Scientist: This site on an SCP2 domain-containing protein from Betaproteobacteria mixes oily and aromatic side chains with positive charges. How does a minibinder cover the former while accommodating the latter?

Target: MNAFPELPWFRAYAAALEKDADFRANCRWFRGRVAFRVDGQACTVAFDDGMVTGVEEGMQGAEYVLSAPRSCWDRLLHADITLLRLYRAGELDIRGRNTEIMKNWKALFWIAEGMKLVAGSGRKD

Starting binder: NPPRLPTGKEAFIIIWEVLNYLSENHGVEGVEDVDEEEFKRLAKILLEKEGLVASEEVIDRMWREIQ

Computed backbone of the complex, before any changes:
């Protein structure tokens, strides 16, 4: 079993995104490196043309950093809650160049929703 | 209570909410497709709903953030 937030979990995440039509439809032009920071641990996932091109431990080269405690990530993975709602509540932090975050807001939404695919909870429509 | 100026975080959240609304209800796929008049109308509504200053100056700054 792939344990969140270990590297094999993020490789499974990459594979799940590759199969997901909603992700492809909404993120097909997204290019960037997104770090997922869970307490003191992080993995970075690289995207090009909406495809995952790399999965690495750490935060090197990350253009967007999503940071939260493990308990916050557990809610995102397993409950019907969104990235923006957690950000608004002050539980999850989103870092990056503001104009780039705003331009890519939809991609970041689906990148976070895609994590639910691996958790086995499915996405809510 | 009188309205107060939005913080940077508050403005950012309102922009994101406007973009979500436009995407869900008007088929907007990216910031380049956003109509300025519609953005500003929605931003004003959301700022007022939150008890925040919704002046032309504040809304113009928000619009410039997605240019």
């Amino acid at each position: 079993m792939n344990a969140f937030p270990e590297l094999p979990w993020f490789r499974a995440y990459a594979a799940a995104l590759e199969k997901d039509a909603d992700f492809r439809a909404n993120c097909r032009w997204f290019r960037g490196r997104v770090a997922f920071r869970v307490d003191g641990q992080a993995c970075t996932v690289a995207f090009d043309d909406g495809m995952v091109t790399g999965v690495e431990e750490g935060m090197q080269g990350a253009e967007y950093v999503l940071s939260a405690p493990r308990s916050c990530w557990d809610r995102l993975l397993h409950a019907d809650i969104t990235l923006l709602r957690l950000y608004r509540a002050g539980e999850l932090d989103i870092r990056g160049r503001n104009t780039e975050i705003m331009k890519n807001w939809k991609a970041l939404f689906w990148i976070a929703e895609g994590m639910k695919l691996v958790a086995g909870s499915g996405r809510k429509d | 209570n009188p309205p107060r100026l939005p913080t940077g975080k508050e403005a950012f959240i309102i922009i994101w909410e406007v973009l979500n609304y436009l995407s869900e209800n008007h088929g907007v796929e990216g910031v380049e497709d956003v109509d300025e008049e519609e953005f500003k109308r929605l931003a004003k509504i959301l700022l007022e709903k939150e008890g925040l200053v919704a002046s032309e100056e504040v809304i113009d700054r928000m619009w410039r953030e997605i240019q």

Colleague: It starts with its first helix against the site, helped by a loop and the other helices. All structures and binding effects here are computed, not measured.

Scientist: Is W16L/V31T in the binder bad news for binding?

Colleague: No, it's predicted to be very good news, and becomes the working design. In helix 1, W16 touched the target's L83, L84, I94 and W105. The smaller L16 keeps L84 and W105 and trades the others for Y87, I101 and M102. Loop residue 31, formerly against target K103, now only grazes it and M102. Leucine may seat the helix better, though the edits can't be separated.

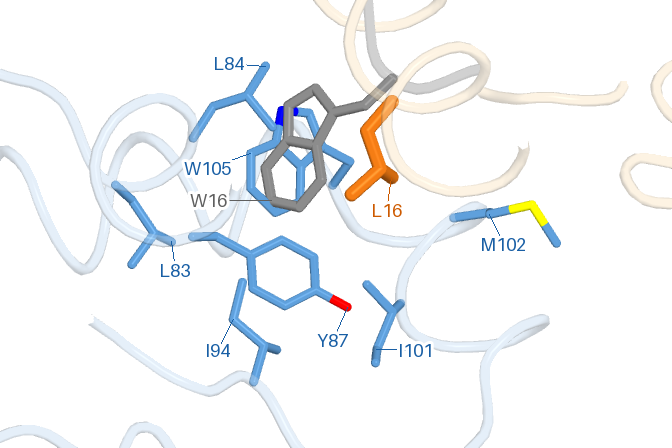
W16L near target L84, Y87, I101, M102 and W105, with the old side chain gray, the new orange and target residues blue. Each close-up shows one of several predicted models, with close polar atoms joined by dashes; some don't hold up in repeat predictions, and the text doesn't count them.

Scientist: With I15F/S23E, does the binder hold on any differently?

Colleague: Yes, the modelled hold is far weaker. In helix 1, F15 meets target M102 as isoleucine did, and E23 presses on target K106, which serine only brushed. Binder N20 stops packing against target W105, so the added bulk may shift the helix.

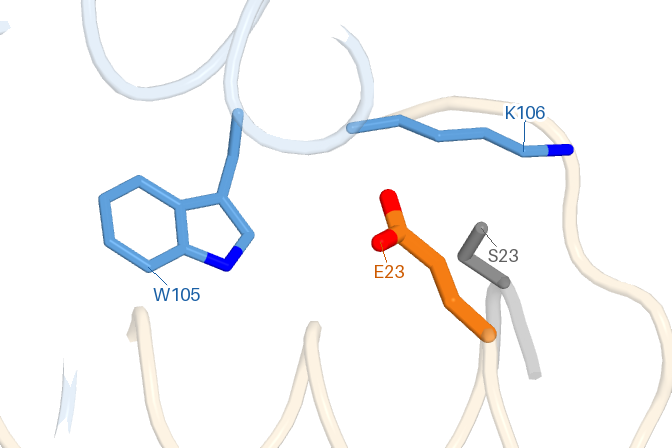
S23E beside target W105 and K106.

Scientist: Is T31F a downgrade?

Colleague: Yes, a large predicted downgrade. The ring rests on target M102 and K103, which threonine hardly reached, but binder N20 loses its packing and hydrogen bond with target W105. A bulky loop residue may prop the helix away.

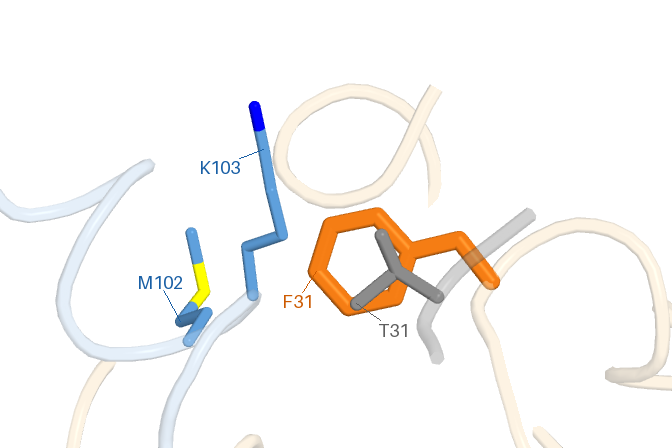
T31F beside target M102 and K103.

Scientist: Is E50R, in helix 2, bad news?

Colleague: Yes, predicted binding is worse. A salt bridge with target R88 gives way to neighboring positive charges, which probably repel.

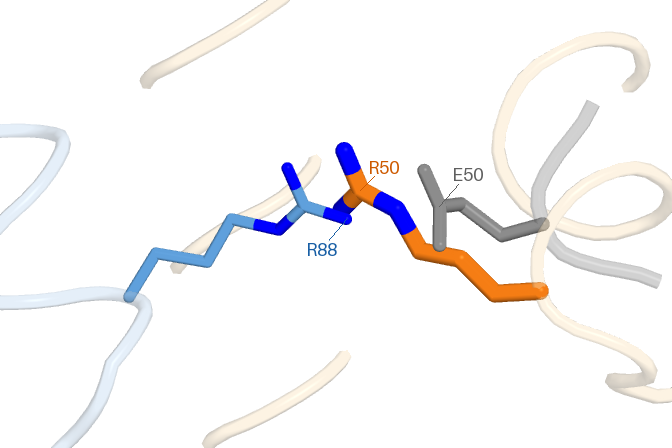
E50R beside target R88.

Scientist: Does F12K/E17I/L19P change the hold?

Colleague: Yes, it's predicted to be far weaker, with no reliable pose. Binder F12 covered target Y87, N98, I101 and M102, E17 paired with R88, and L19 touched M102. Burying a charge, removing a salt bridge and putting proline in a helix could each hurt.

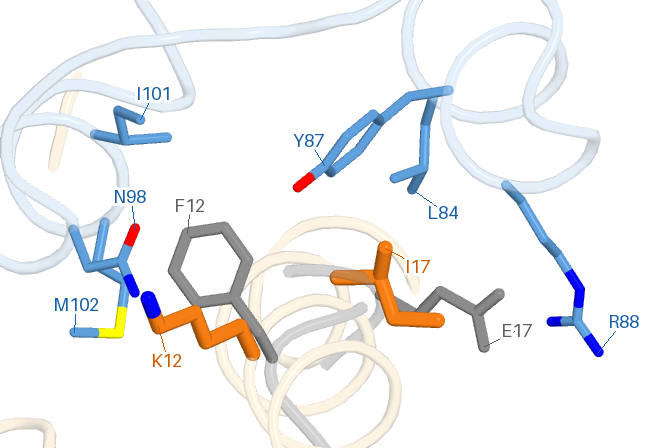
F12K/E17I overlaid on the working design's pose, near target L84, Y87, R88, I101 and M102.

Scientist: Is F12Y alone a step down?

Colleague: Yes, a steep one in the prediction, and the binder's placement becomes uncertain. Tyrosine adds only a hydroxyl, so phenylalanine's niche around target Y87, I101 and M102 may lack room or a partner for it.

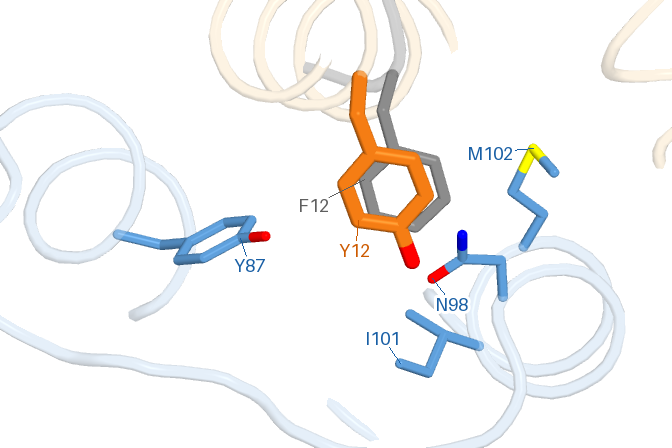
F12Y among target Y87, N98, I101 and M102.

Scientist: Does K9S/I13L spell trouble?

Colleague: Yes, expected binding is far worse, without a dependable pose. In helix 1, K9 lay against target Y87, and I13 against Y87 and R88. Shortening one and reshaping the other may spoil the fit around that ring.

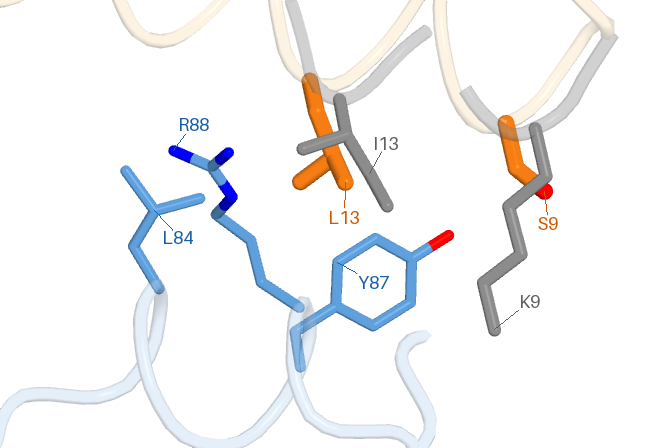
K9S/I13L near target L84, Y87 and R88.

Scientist: Does I13A alter the grip?

Colleague: Yes, the computed grip loosens. Alanine keeps target Y87 but no longer reaches R88, and binder E17 leaves target L84. A methyl group seems too little here.

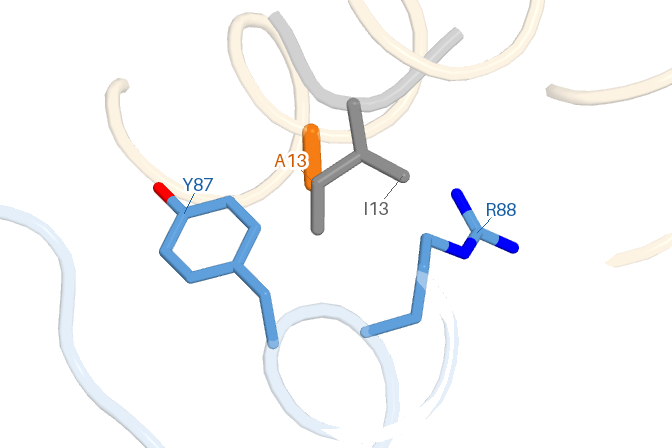
I13A beside target Y87 and R88.

Scientist: Should K9E count as a downgrade?

Colleague: Yes, a major one, as modelled. Lysine lay against target Y87, whereas glutamate finds no lasting contact. Lysine's long chain and positive charge probably suit an aromatic neighbor better.

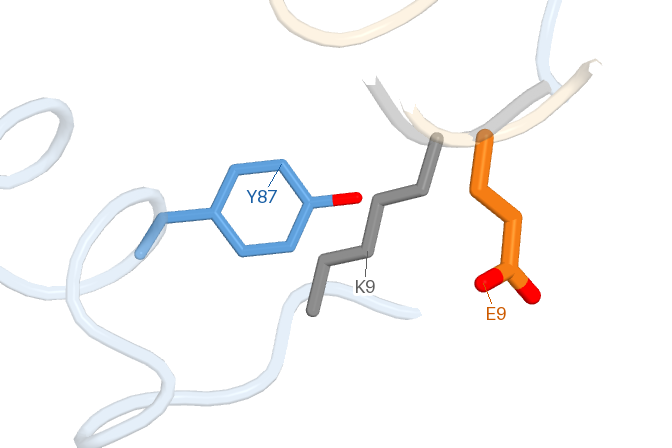
K9E beside target Y87.

Scientist: Is S23D bad news?

Colleague: Yes, very bad news for predicted binding. Aspartate turns a glancing contact with target K106 into a salt bridge, but binder N20 loses its hydrogen bond to target W105. Both mutants with an acid here disturb that contact, so the charge pair may cost more than it earns.

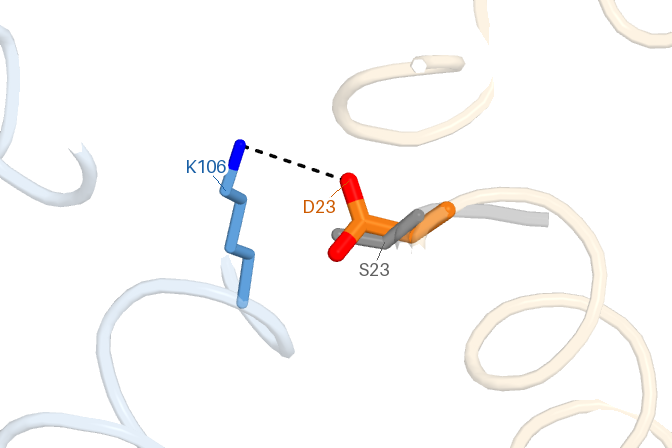
S23D beside target K106.

Scientist: Does the E17Y mutant hold on differently?

Colleague: Yes, far less well in the prediction. Tyrosine still touches target L84 and R88, but the salt bridge with R88 is gone, as is binder N20's packing on target W105.

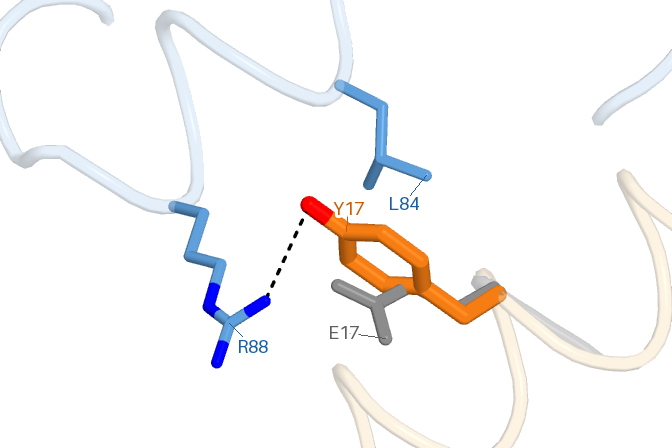
E17Y beside target L84 and R88.

Scientist: And is E17W a downgrade?

Colleague: Yes, the computed drop is large. Tryptophan leans on target R88 without the salt bridge or the L84 contact, and binder N20 loses its hydrogen bond. Neither ring appears to replace the negative charge.

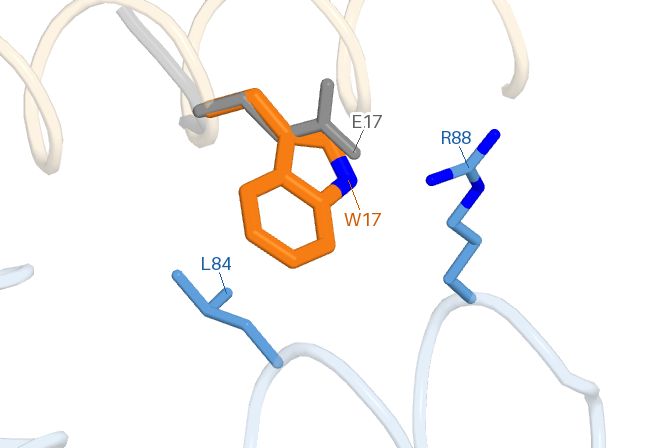
E17W beside target L84 and R88.

Scientist: Is K9L/F12R/I13W bad for binding?

Colleague: Yes, it's predicted to be far worse. All three positions still touch target Y87. Binder R12 gains hydrogen bonds to target N98 and the I94 backbone but gives up I101, while binder L19 leaves M102 and N20 loses its hydrogen bond. New polar bonds may not repay lost oily packing, though no single edit can be blamed.

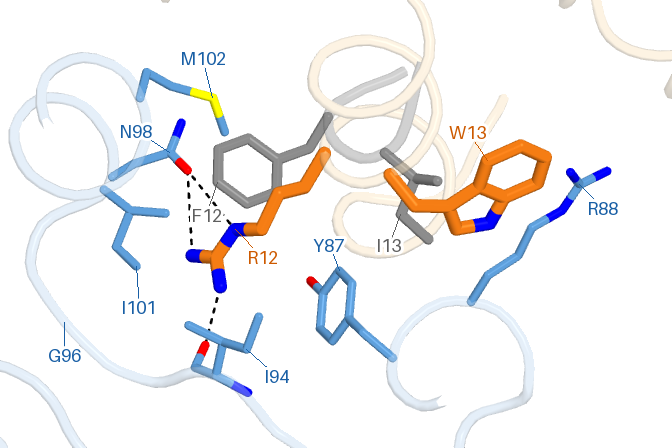
F12R/I13W near target Y87, R88, I94, N98, I101 and M102.

Scientist: Does N20E make a difference to the hold?

Colleague: Yes, the modelled hold improves, and this becomes the working design. Like asparagine, glutamate touches target L84 and hydrogen-bonds to W105, but its packing moves from W105 to F109. Its extra length and charge may make it a better acceptor for the tryptophan's NH.

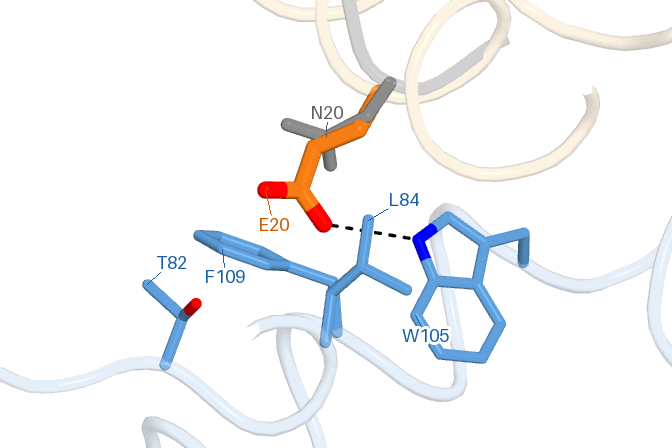
N20E among target T82, L84, W105 and F109.

Scientist: Is I13V/E24L/E29D a downgrade?

Colleague: No, a predicted upgrade, and all three edits join the working design. In helix 1, E24 only skimmed target F109, while L24 rests on both F109 and W110. Binder V13 keeps target Y87 and R88, loop residue D29 keeps the salt bridge with K106, and K9 regains the starting design's hydrogen bond to the Y87 backbone. Binder L16 does leave Y87. Covering the aromatics with leucine is a plausible reason, but it isn't tested alone.

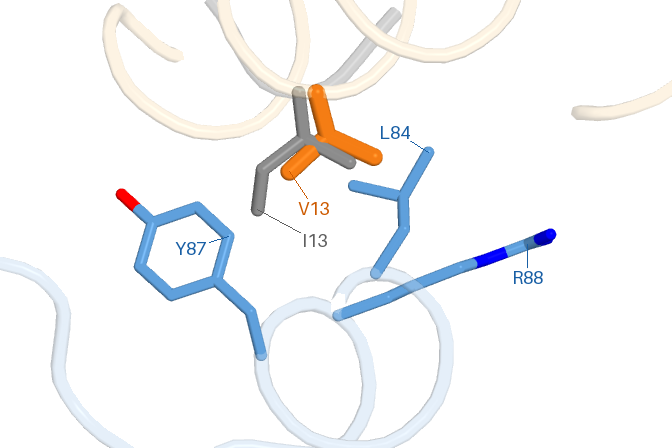
I13V near target L84, Y87 and R88.

Scientist: Is F12Y/L16K/D29E bad news?

Colleague: Yes, expected binding falls sharply, and no pose is trustworthy. F12Y already fares badly alone, and lysine puts a charge where L16 sat among target L84, I101, M102 and W105. That says little about D29E, which restores the earlier partner of target K106.

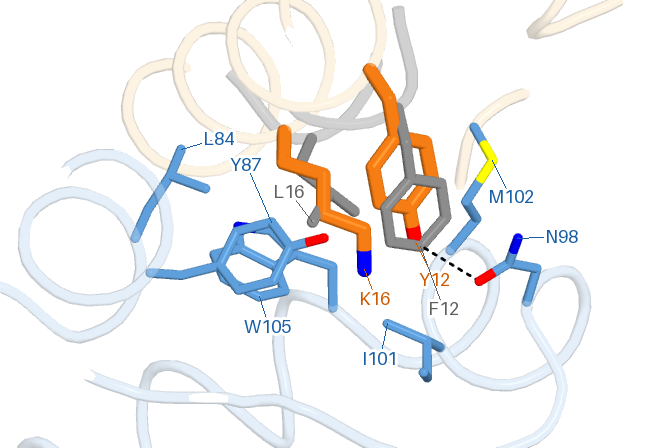
F12Y/L16K among target L84, Y87, N98, I101, M102 and W105.

Scientist: Does L16K/L19K/E20I affect the grip?

Colleague: Yes, it's predicted to be much weaker, with the pose unresolved. Lysines replace both leucines that touched target M102, and isoleucine cannot accept the hydrogen bond from target W105. Any of these could contribute.

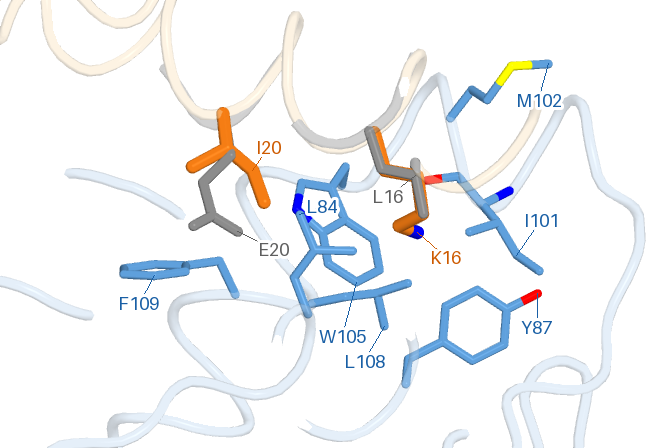
L16K/E20I overlaid on the working design's pose, near target L84, M102, W105 and F109.

Scientist: Is L16Y a step down?

Colleague: Yes, a big one by prediction, with no convincing placement. A rigid ring with a hydroxyl may fit leucine's oily hollow poorly. Size alone doesn't explain it, since the starting design had a pose with tryptophan there.

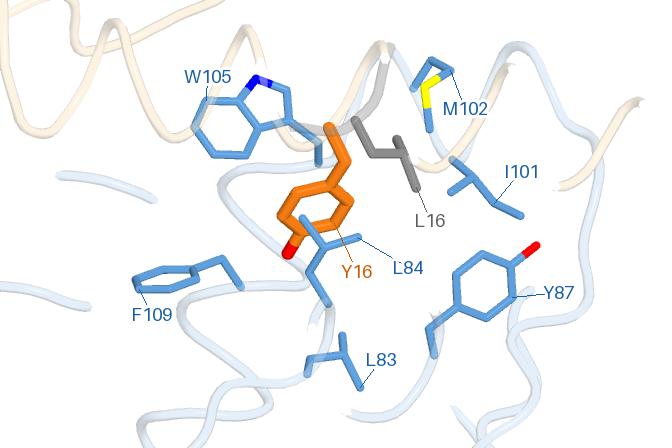
L16Y among target L84, Y87, I101, M102 and W105.

Scientist: Is L16F/S23D/T31D bad news?

Colleague: Yes, computed binding is far worse and the pose uncertain. A ring again replaces L16, and acids replace S23 and T31, which rested on target K106 and M102. S23D hurt on its own earlier, so phenylalanine's share is unclear.

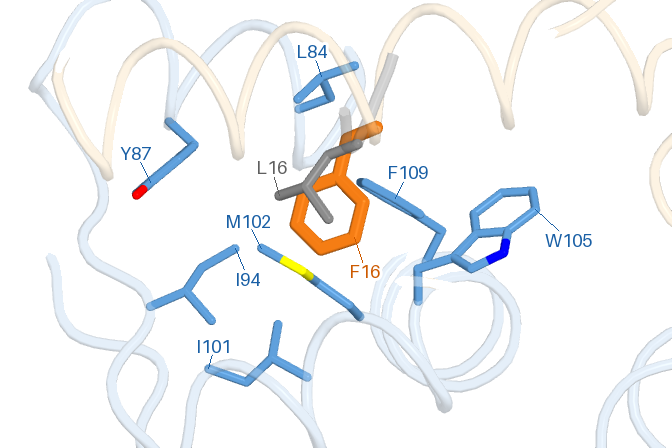
L16F among target L84, Y87, I101, M102 and W105.

Scientist: Which design comes out best overall?

Colleague: The one carrying I13V/W16L/N20E/E24L/E29D/V31T. It is predicted to bind far better than the start, with a confidently modelled interface.

Final binder: NPPRLPTGKEAFVIILEVLEYLSLNHGVDGTEDVDEEEFKRLAKILLEKEGLVASEEVIDRMWREIQ

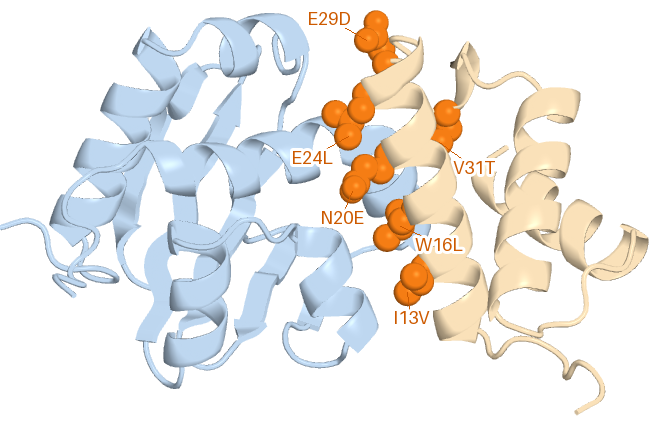
The final complex, with the target pale blue, the binder pale orange and side chains that differ from the start as orange spheres.

Scientist: So what does this target want from a binder?

Colleague: The predictions favor a hydrophobic stripe along helix 1. Binder F12 and L16 cover the target's patch of L84, Y87, I101, M102 and W105, with I15 and L19 also on M102 and L24 on F109 and W110. Against target Y87, they favor lysine at binder position 9 and a branched valine or isoleucine at 13.

Around that stripe, they favor acids in particular places: binder E17 and E50 for target R88, D29 for K106, and E20 for the hydrogen bond with W105. Binder positions 23 and 31 do best small and uncharged.

They disfavor tyrosine or positive charge at 12 and 16, alanine at 13, acids at 9 and 23, rings at 17 and 31, and arginine at 50. An added contact is no guarantee of predicted gain, particularly when it disturbs the link between binder position 20 and target W105.